Client: The target is a YlbF family regulator from Pseudomonas, with this sequence: MDMQALKQTAIELRKQLELYKAKEPAALALYGQMESLISAAERGEIDTEVEARNIPGHRIMDESNLRNYRALSVAYSNFYVELIDGRSSDTLKIIEDIMKKVRP

The starting minibinder is: SEKEFRKMVLSVAKTLIEILTKKGKDDLAKKATDLYKKLKNSNDPDMPREVLREAFEIAFENFSDDEIVEALKAFGRADPRLFPFAHFVERFLN

Predicted complex (target, then binder):
Amino acid sequence: MDMQALKQTAIELRKQLELYKAKEPAALALYGQMESLISAAERGEIDTEVEARNIPGHRIMDESNLRNYRALSVAYSNFYVELIDGRSSDTLKIIEDIMKKVRP
Amino acid sequence: SEKEFRKMVLSVAKTLIEILTKKGKDDLAKKATDLYKKLKNSNDPDMPREVLREAFEIAFENFSDDEIVEALKAFGRADPRLFPFAHFVERFLN
């Protein structure tokens, strides 16, 4: 697990949530769901992969207007990928290889 | 774990069969069904990765970019371990 990247993605996700929480009720809700994970990542307390079922917020991201806020959506996805150690996952490598083949 | 990865790949193949059948792509749905059966009937430790690659190849080679994103969202609804990859691919395609 890349703990430095995890910390940086947590910092960025918090920044985006702080930016939108007063304007968007869904952003405030997502912040409430994610805050403890964000805090633990910022403190370096997460040193092993988090199971995807234990990462909240994907329903809010799919069902609300937050998916249209690109910087917030990117920040959420980057944090999620680091929490599951996704950059070293076989699934991501397979997807990348195929996209290079069919979308050169 | 490898057992959990295998379960995830079975979920991808099953969901792909459903998508292809709904779209009327019966020859591709048959191919996806064969992938599902191949994995389900195999103890080869490399089979889950091979089947996952072949399933994604079917989607990427035969769907529009929007259809690929929708398929990945469907995979993530069936198995949350796949949720981040819809967002990753959407960023890449856009």

Consultant: All structures and binding effects here are computed rather than measured.

Client: What does F92V do in the binder's fifth helix?

Consultant: It ranks about the same, so the start remains the running best. Valine rests against target Met99 as Phe92 does, which suggests that this contact needs no aromatic ring.

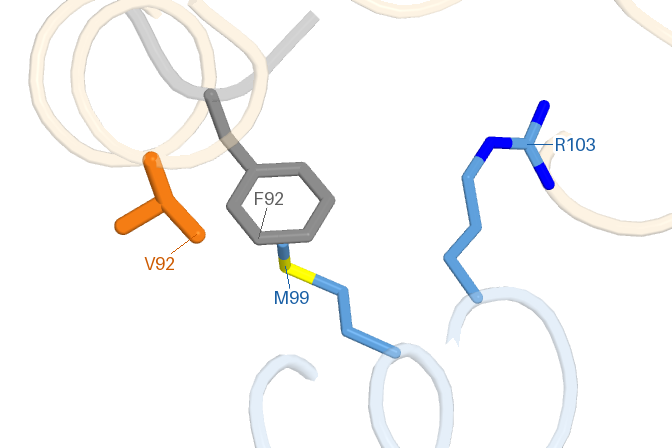
F92V beside target Met99 and Arg103, with the old side chain gray, the new one orange and the target's residues blue. Dashes in these pictures mark polar contacts in a single prediction; the text follows the consensus of the predictions, so the two can differ.

Client: And L82M, earlier in that helix?

Consultant: Predicted affinity is essentially unchanged. Binder Leu82 only grazes target Thr91, and methionine makes fuller contact, but with no evident benefit. Leucine stays.

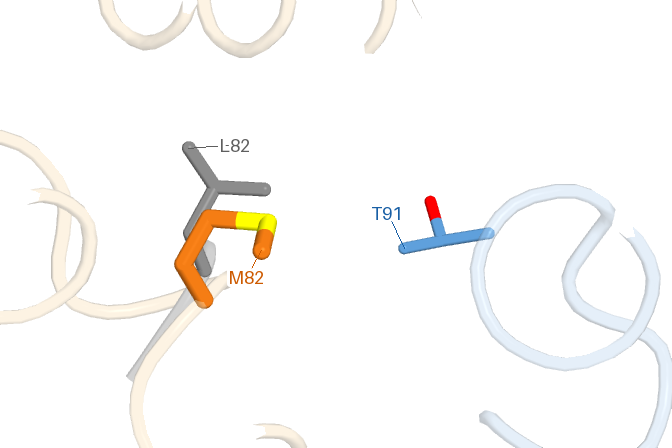
L82M next to target Thr91.

Client: What about R91M, also in helix 5?

Consultant: This variant ranks level with the running best and is not kept. Methionine preserves the packing against target Val74 but gives up arginine's hydrogen bond to target Asn78, so that bond appears dispensable.

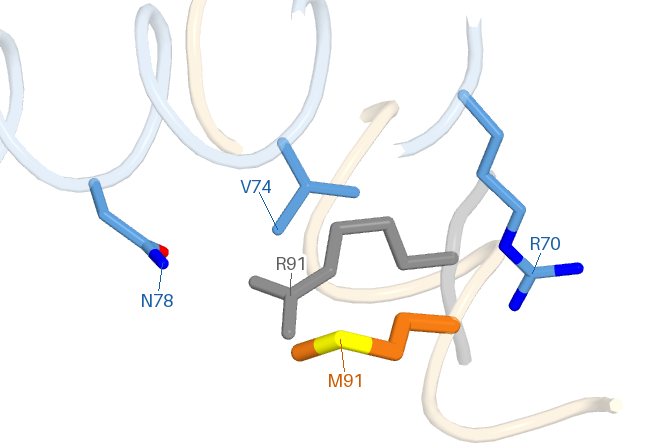
R91M with target Arg70, Val74 and Asn78.

Client: How does F56N fare in helix 3?

Consultant: It is predicted to weaken binding. Binder Phe56 lies against target Thr91, Ile94, Ile95 and Ile98, a largely nonpolar patch. A small, polar asparagine probably covers it poorly, though the variant cannot be placed reliably enough to confirm that.

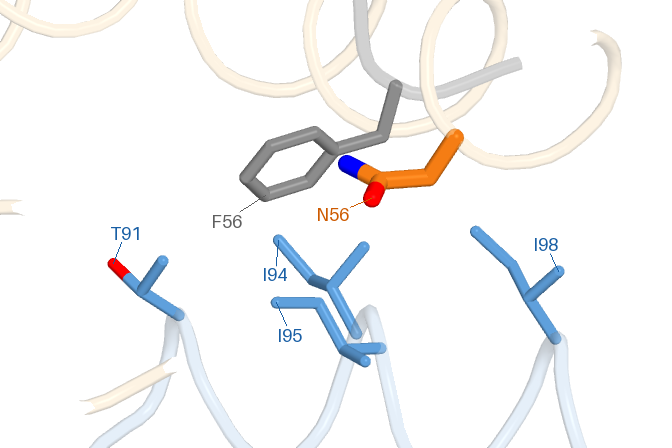
F56N near target Thr91, Ile94, Ile95 and Ile98.

Client: What happens with H87L in helix 5?

Consultant: The ranking hardly moves, and histidine stays. Leucine sits against target Ser77 just as His87 does, so a more hydrophobic side chain seems to offer nothing beside this polar residue.

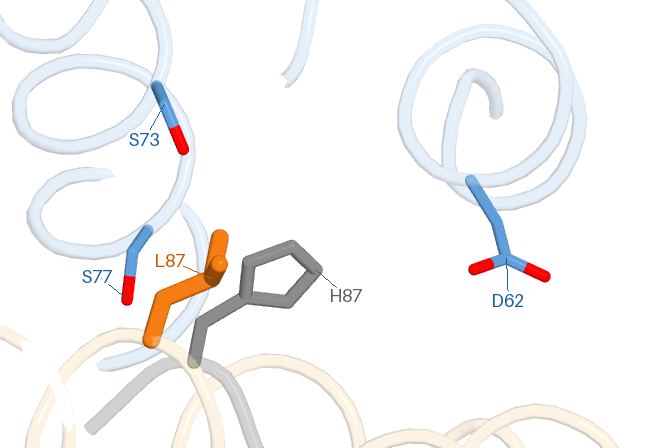
H87L alongside target Asp62, Ser73 and Ser77.

Client: Suppose helix 3 takes L52V and R53D together?

Consultant: The pair ranks worse. In the running best, Leu52 touches target Thr91 and Ile94, while Arg53 touches that isoleucine and forms a salt bridge with target Asp97. Valine has less reach, and aspartate could repel Asp97. However, the new pose is uncertain, and neither change can be blamed alone.

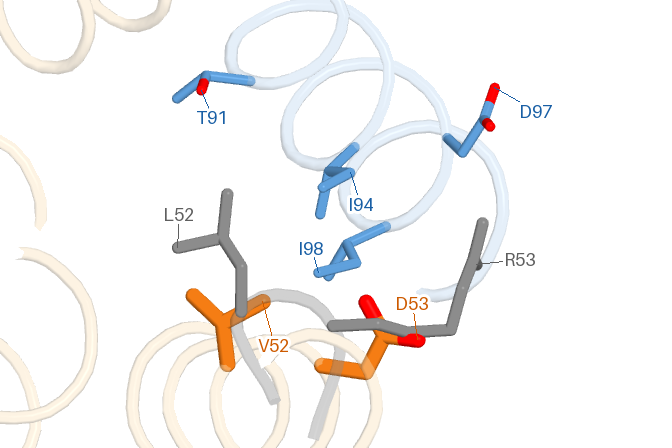
L52V and R53D with target Thr91, Ile94, Asp97 and Ile98.

Client: Back at binder position 92, what does F92Y do?

Consultant: It leaves predicted binding much as it is. Tyrosine keeps the contact with target Met99, and binder Phe63 gains a backbone hydrogen bond to target Arg103, to no clear advantage. The start is still the running best.

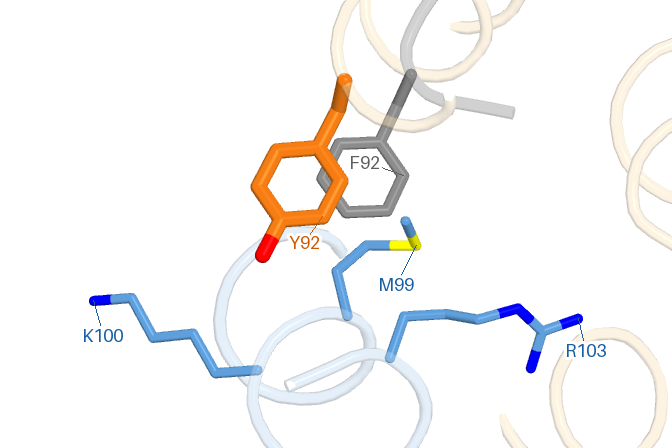
F92Y near target Met99, Lys100 and Arg103.

Client: How about F88I with R91Q, both in helix 5?

Consultant: Together they are predicted to improve binding greatly, and both enter the running best. Binder Phe88 contacts target Leu92 and Glu96, whereas Ile88 settles against target Val81. Gln91 loses arginine's hydrogen bond to target Asn78 and only brushes target Arg70 and Val74. A compact, branched side chain may seat the helix better, but the two contributions cannot be separated.

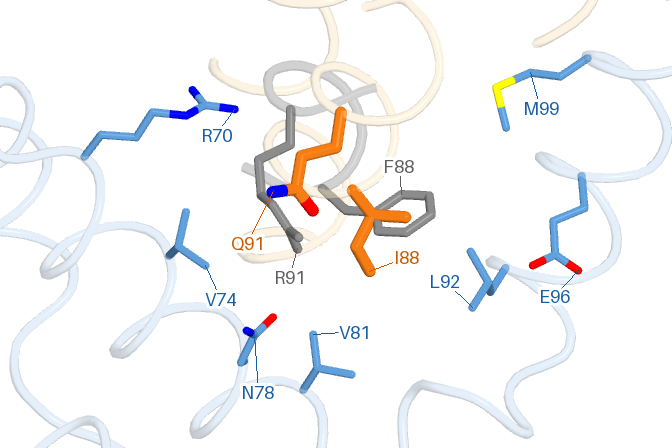
F88I and R91Q among target Arg70, Val74, Asn78, Val81, Leu92 and Glu96.

Client: On that background, what does R53V do?

Consultant: Predicted affinity is lower. Valine still touches target Ile94 but cannot replace the salt bridge to target Asp97. Binder Arg53 stays, and its charge probably matters beyond its packing.

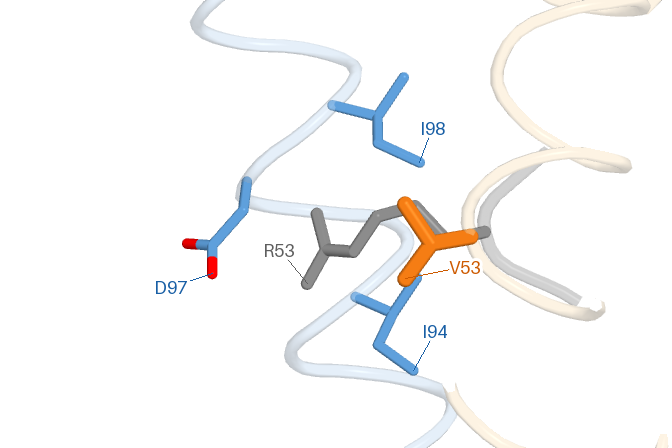
R53V beside target Ile94, Asp97 and Ile98.

Client: And F85N in helix 5?

Consultant: That change is predicted to destabilize the complex severely. Binder Phe85 spans target Thr91, Leu92 and Ile95, while asparagine retains only Ile95. The likely cost is trading broad hydrophobic cover for an amide that is hard to bury.

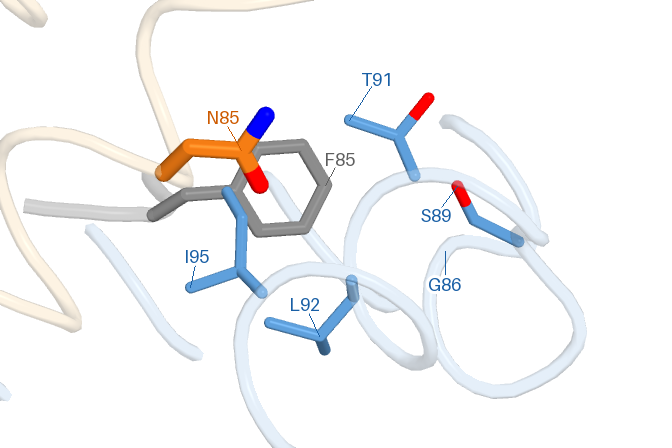
F85N with target Thr91, Leu92 and Ile95.

Client: What comes of F92M?

Consultant: It ranks better and joins the running best. Met92 meets target Met99, as phenylalanine, valine and tyrosine all do, so that contact alone doesn't explain the gain. Nearby, binder Val89 shifts from target Met99 to Ile95, binder Leu93 picks up Met99, and binder Ile88 reaches target Arg87. Methionine's flexibility may help its neighbours settle, although the valine and tyrosine variants have a different background.

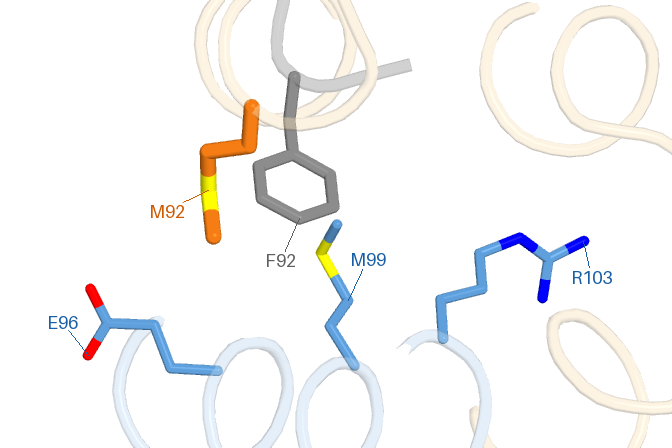
F92M near target Glu96, Met99 and Arg103.

Client: What about L93V, next door?

Consultant: It is predicted to impair binding, so Leu93 stays. Leucine lies against target Met99, which the shorter valine scarcely reaches. Length seems to count here even between two hydrophobic side chains.

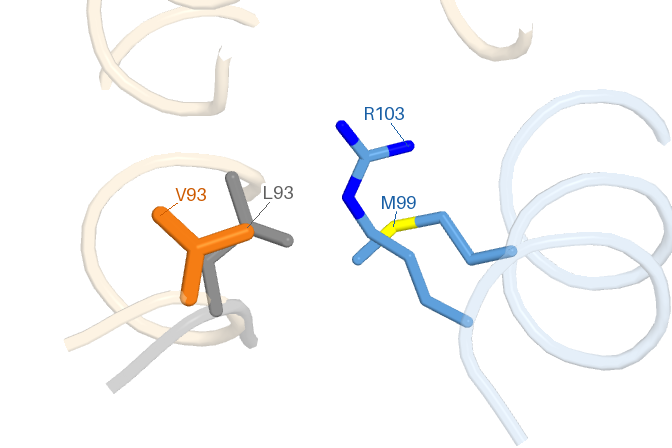
L93V beside target Met99 and Arg103.

Client: How does F83I fare, near the start of helix 5?

Consultant: It ranks far worse. Binder Phe83 fits against target His58, Tyr76 and Tyr80. Isoleucine loses Tyr76, and binder Pro84 also parts from target Ile84. This aromatic cluster appears to need the reach and flat face of a ring.

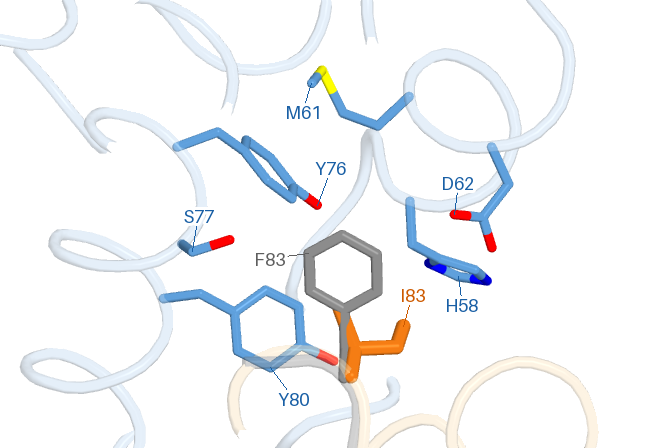
F83I among target His58, Tyr76 and Tyr80.

Client: What if F60G in helix 3 comes with Q91V in helix 5?

Consultant: Predicted affinity is much lower, and neither change is kept. Glycine preserves the backbone hydrogen bond to target Arg103 but loses Phe60's packing against target Ile95, Ile98 and Met99. Val91 makes closer contact than glutamine, meeting target Arg70 and Val74, while binder Arg53 loses its salt bridge. The missing ring is a plausible cause, though no variant isolates it.

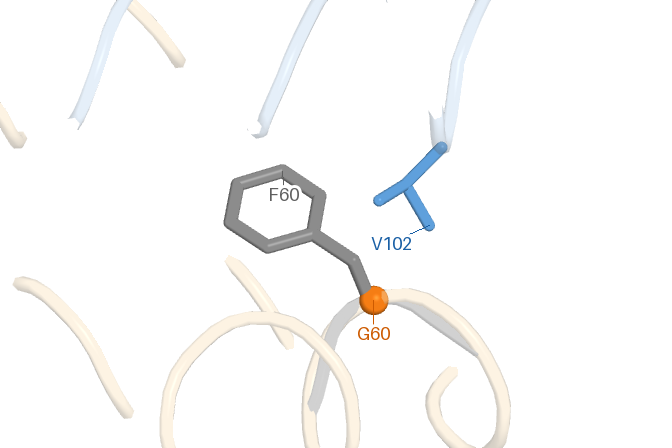
F60G near target Val102, with the old binder laid onto the new pose.

Client: And P80E, at the beginning of helix 5?

Consultant: This is predicted to weaken binding. Glutamate keeps the backbone hydrogen bond to target Tyr80 and adds contacts with target Ala52 and His58. Yet binder Pro84 loses target Ile84, and binder Ile88 loses target Arg87. Proline's rigidity may help position the helix, and it stays.

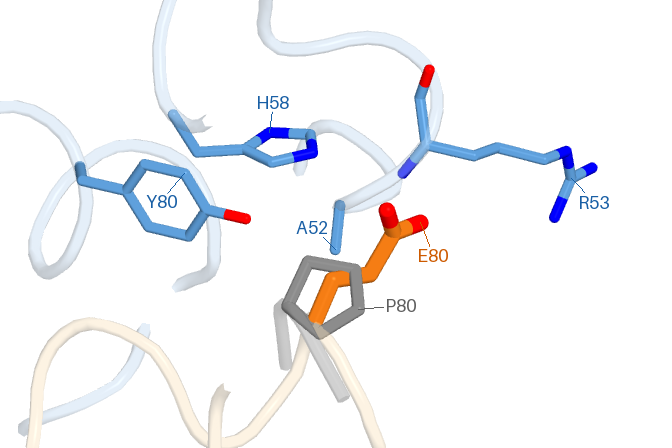
P80E with target Ala52, Arg53, His58 and Tyr80.

Client: What do R49M and F60W do together in helix 3?

Consultant: The variant ranks far worse. Met49 touches target Asp90 and Ile94 but lacks arginine's salt bridge to Asp90. Trp60 hydrogen-bonds to the backbone of target Ile98 and Lys101, yet loses target Ile95. The bridge from binder Arg53 to target Asp97 also disappears. Lost charge pairing, the bulkier ring or both could be responsible.

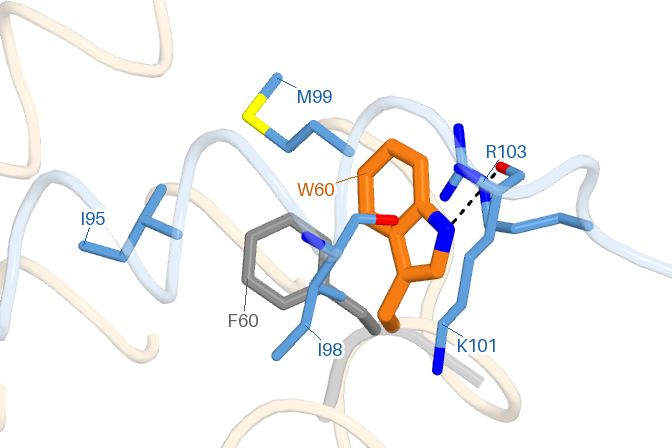
F60W among target Ile95, Ile98, Met99, Lys101 and Arg103.

Client: How does I88E compare with the running best?

Consultant: It is predicted to destabilize the complex. Glutamate forms a salt bridge with target Arg87 but gives up isoleucine's packing against that residue and target Val81. The nonpolar fit seems worth more than the charge pair, so Ile88 remains.

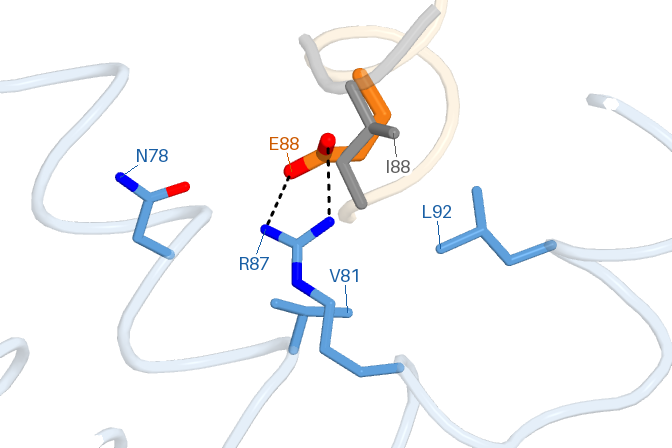
I88E beside target Val81 and Arg87.

Client: And H87D, one position earlier?

Consultant: It is predicted to strengthen binding greatly and becomes the running best. Where His87 rests against target Ser77, aspartate forms salt bridges with target Arg67 and Arg70, hydrogen-bonds to target Ser73 and Ser77, and touches target Val74. A carboxylate suits these arginines and hydroxyls, which would explain why uncharged leucine brings no gain at this position.

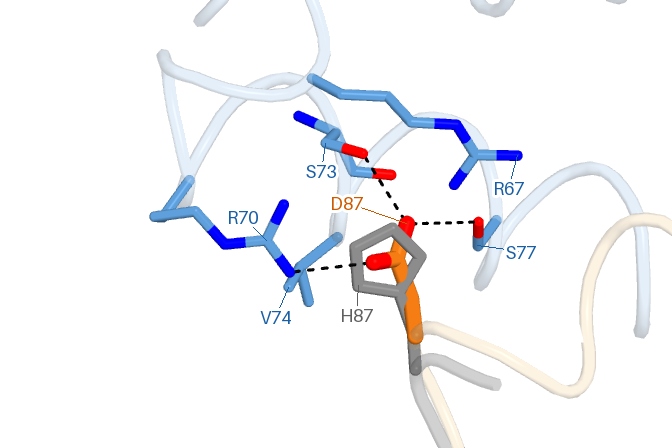
H87D with target Arg67, Arg70, Ser73, Val74 and Ser77.

Client: Which design is best overall?

Consultant: The one carrying H87D, F88I, R91Q and F92M. It ranks far better than the start, and its interface is predicted with confidence. Its sequence is: SEKEFRKMVLSVAKTLIEILTKKGKDDLAKKATDLYKKLKNSNDPDMPREVLREAFEIAFENFSDDEIVEALKAFGRADPRLFPFADIVEQMLN

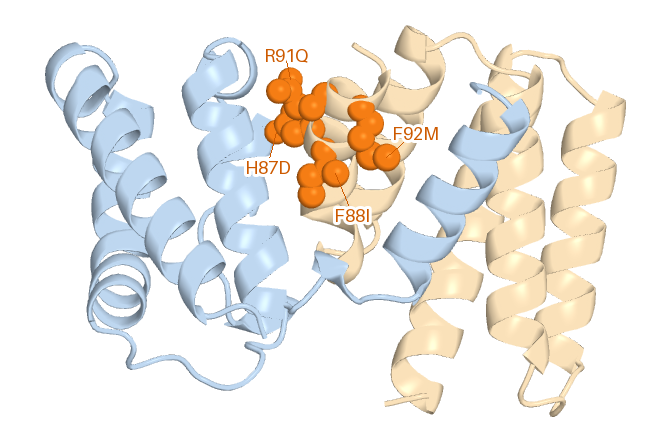
The whole final complex, with the target pale blue, the binder pale orange and the side chains that differ from the start as orange spheres.

Client: So what does this target want from a binder?

Consultant: The predictions favor hydrophobic packing from binder helices 3 and 5, bordered by matched charges. On helix 5, they favor Phe83 against target His58, Tyr76 and Tyr80, Phe85 against target Thr91 and Leu92, and aspartate at position 87 facing target Arg67 and Arg70. Binder Ile88 suits target Val81, though its gain comes paired with Gln91. Binder Met92 and Leu93 supply nonpolar reach toward target Met99.

On helix 3, they favor Phe56 and Phe60 over the nonpolar stretch around target Ile95, with Arg49 and Arg53 pairing with target Asp90 and Asp97. The evidence for binder positions 49 and 60 comes only from combined changes.

The predictions argue against replacing the binder's rings at 56, 83 and 85 with smaller or polar side chains, shortening Leu93, removing Arg53's charge, or putting glutamate at 80 or 88. An added charge is favored where the target offers several complementary partners, and disfavored where it displaces hydrophobic packing.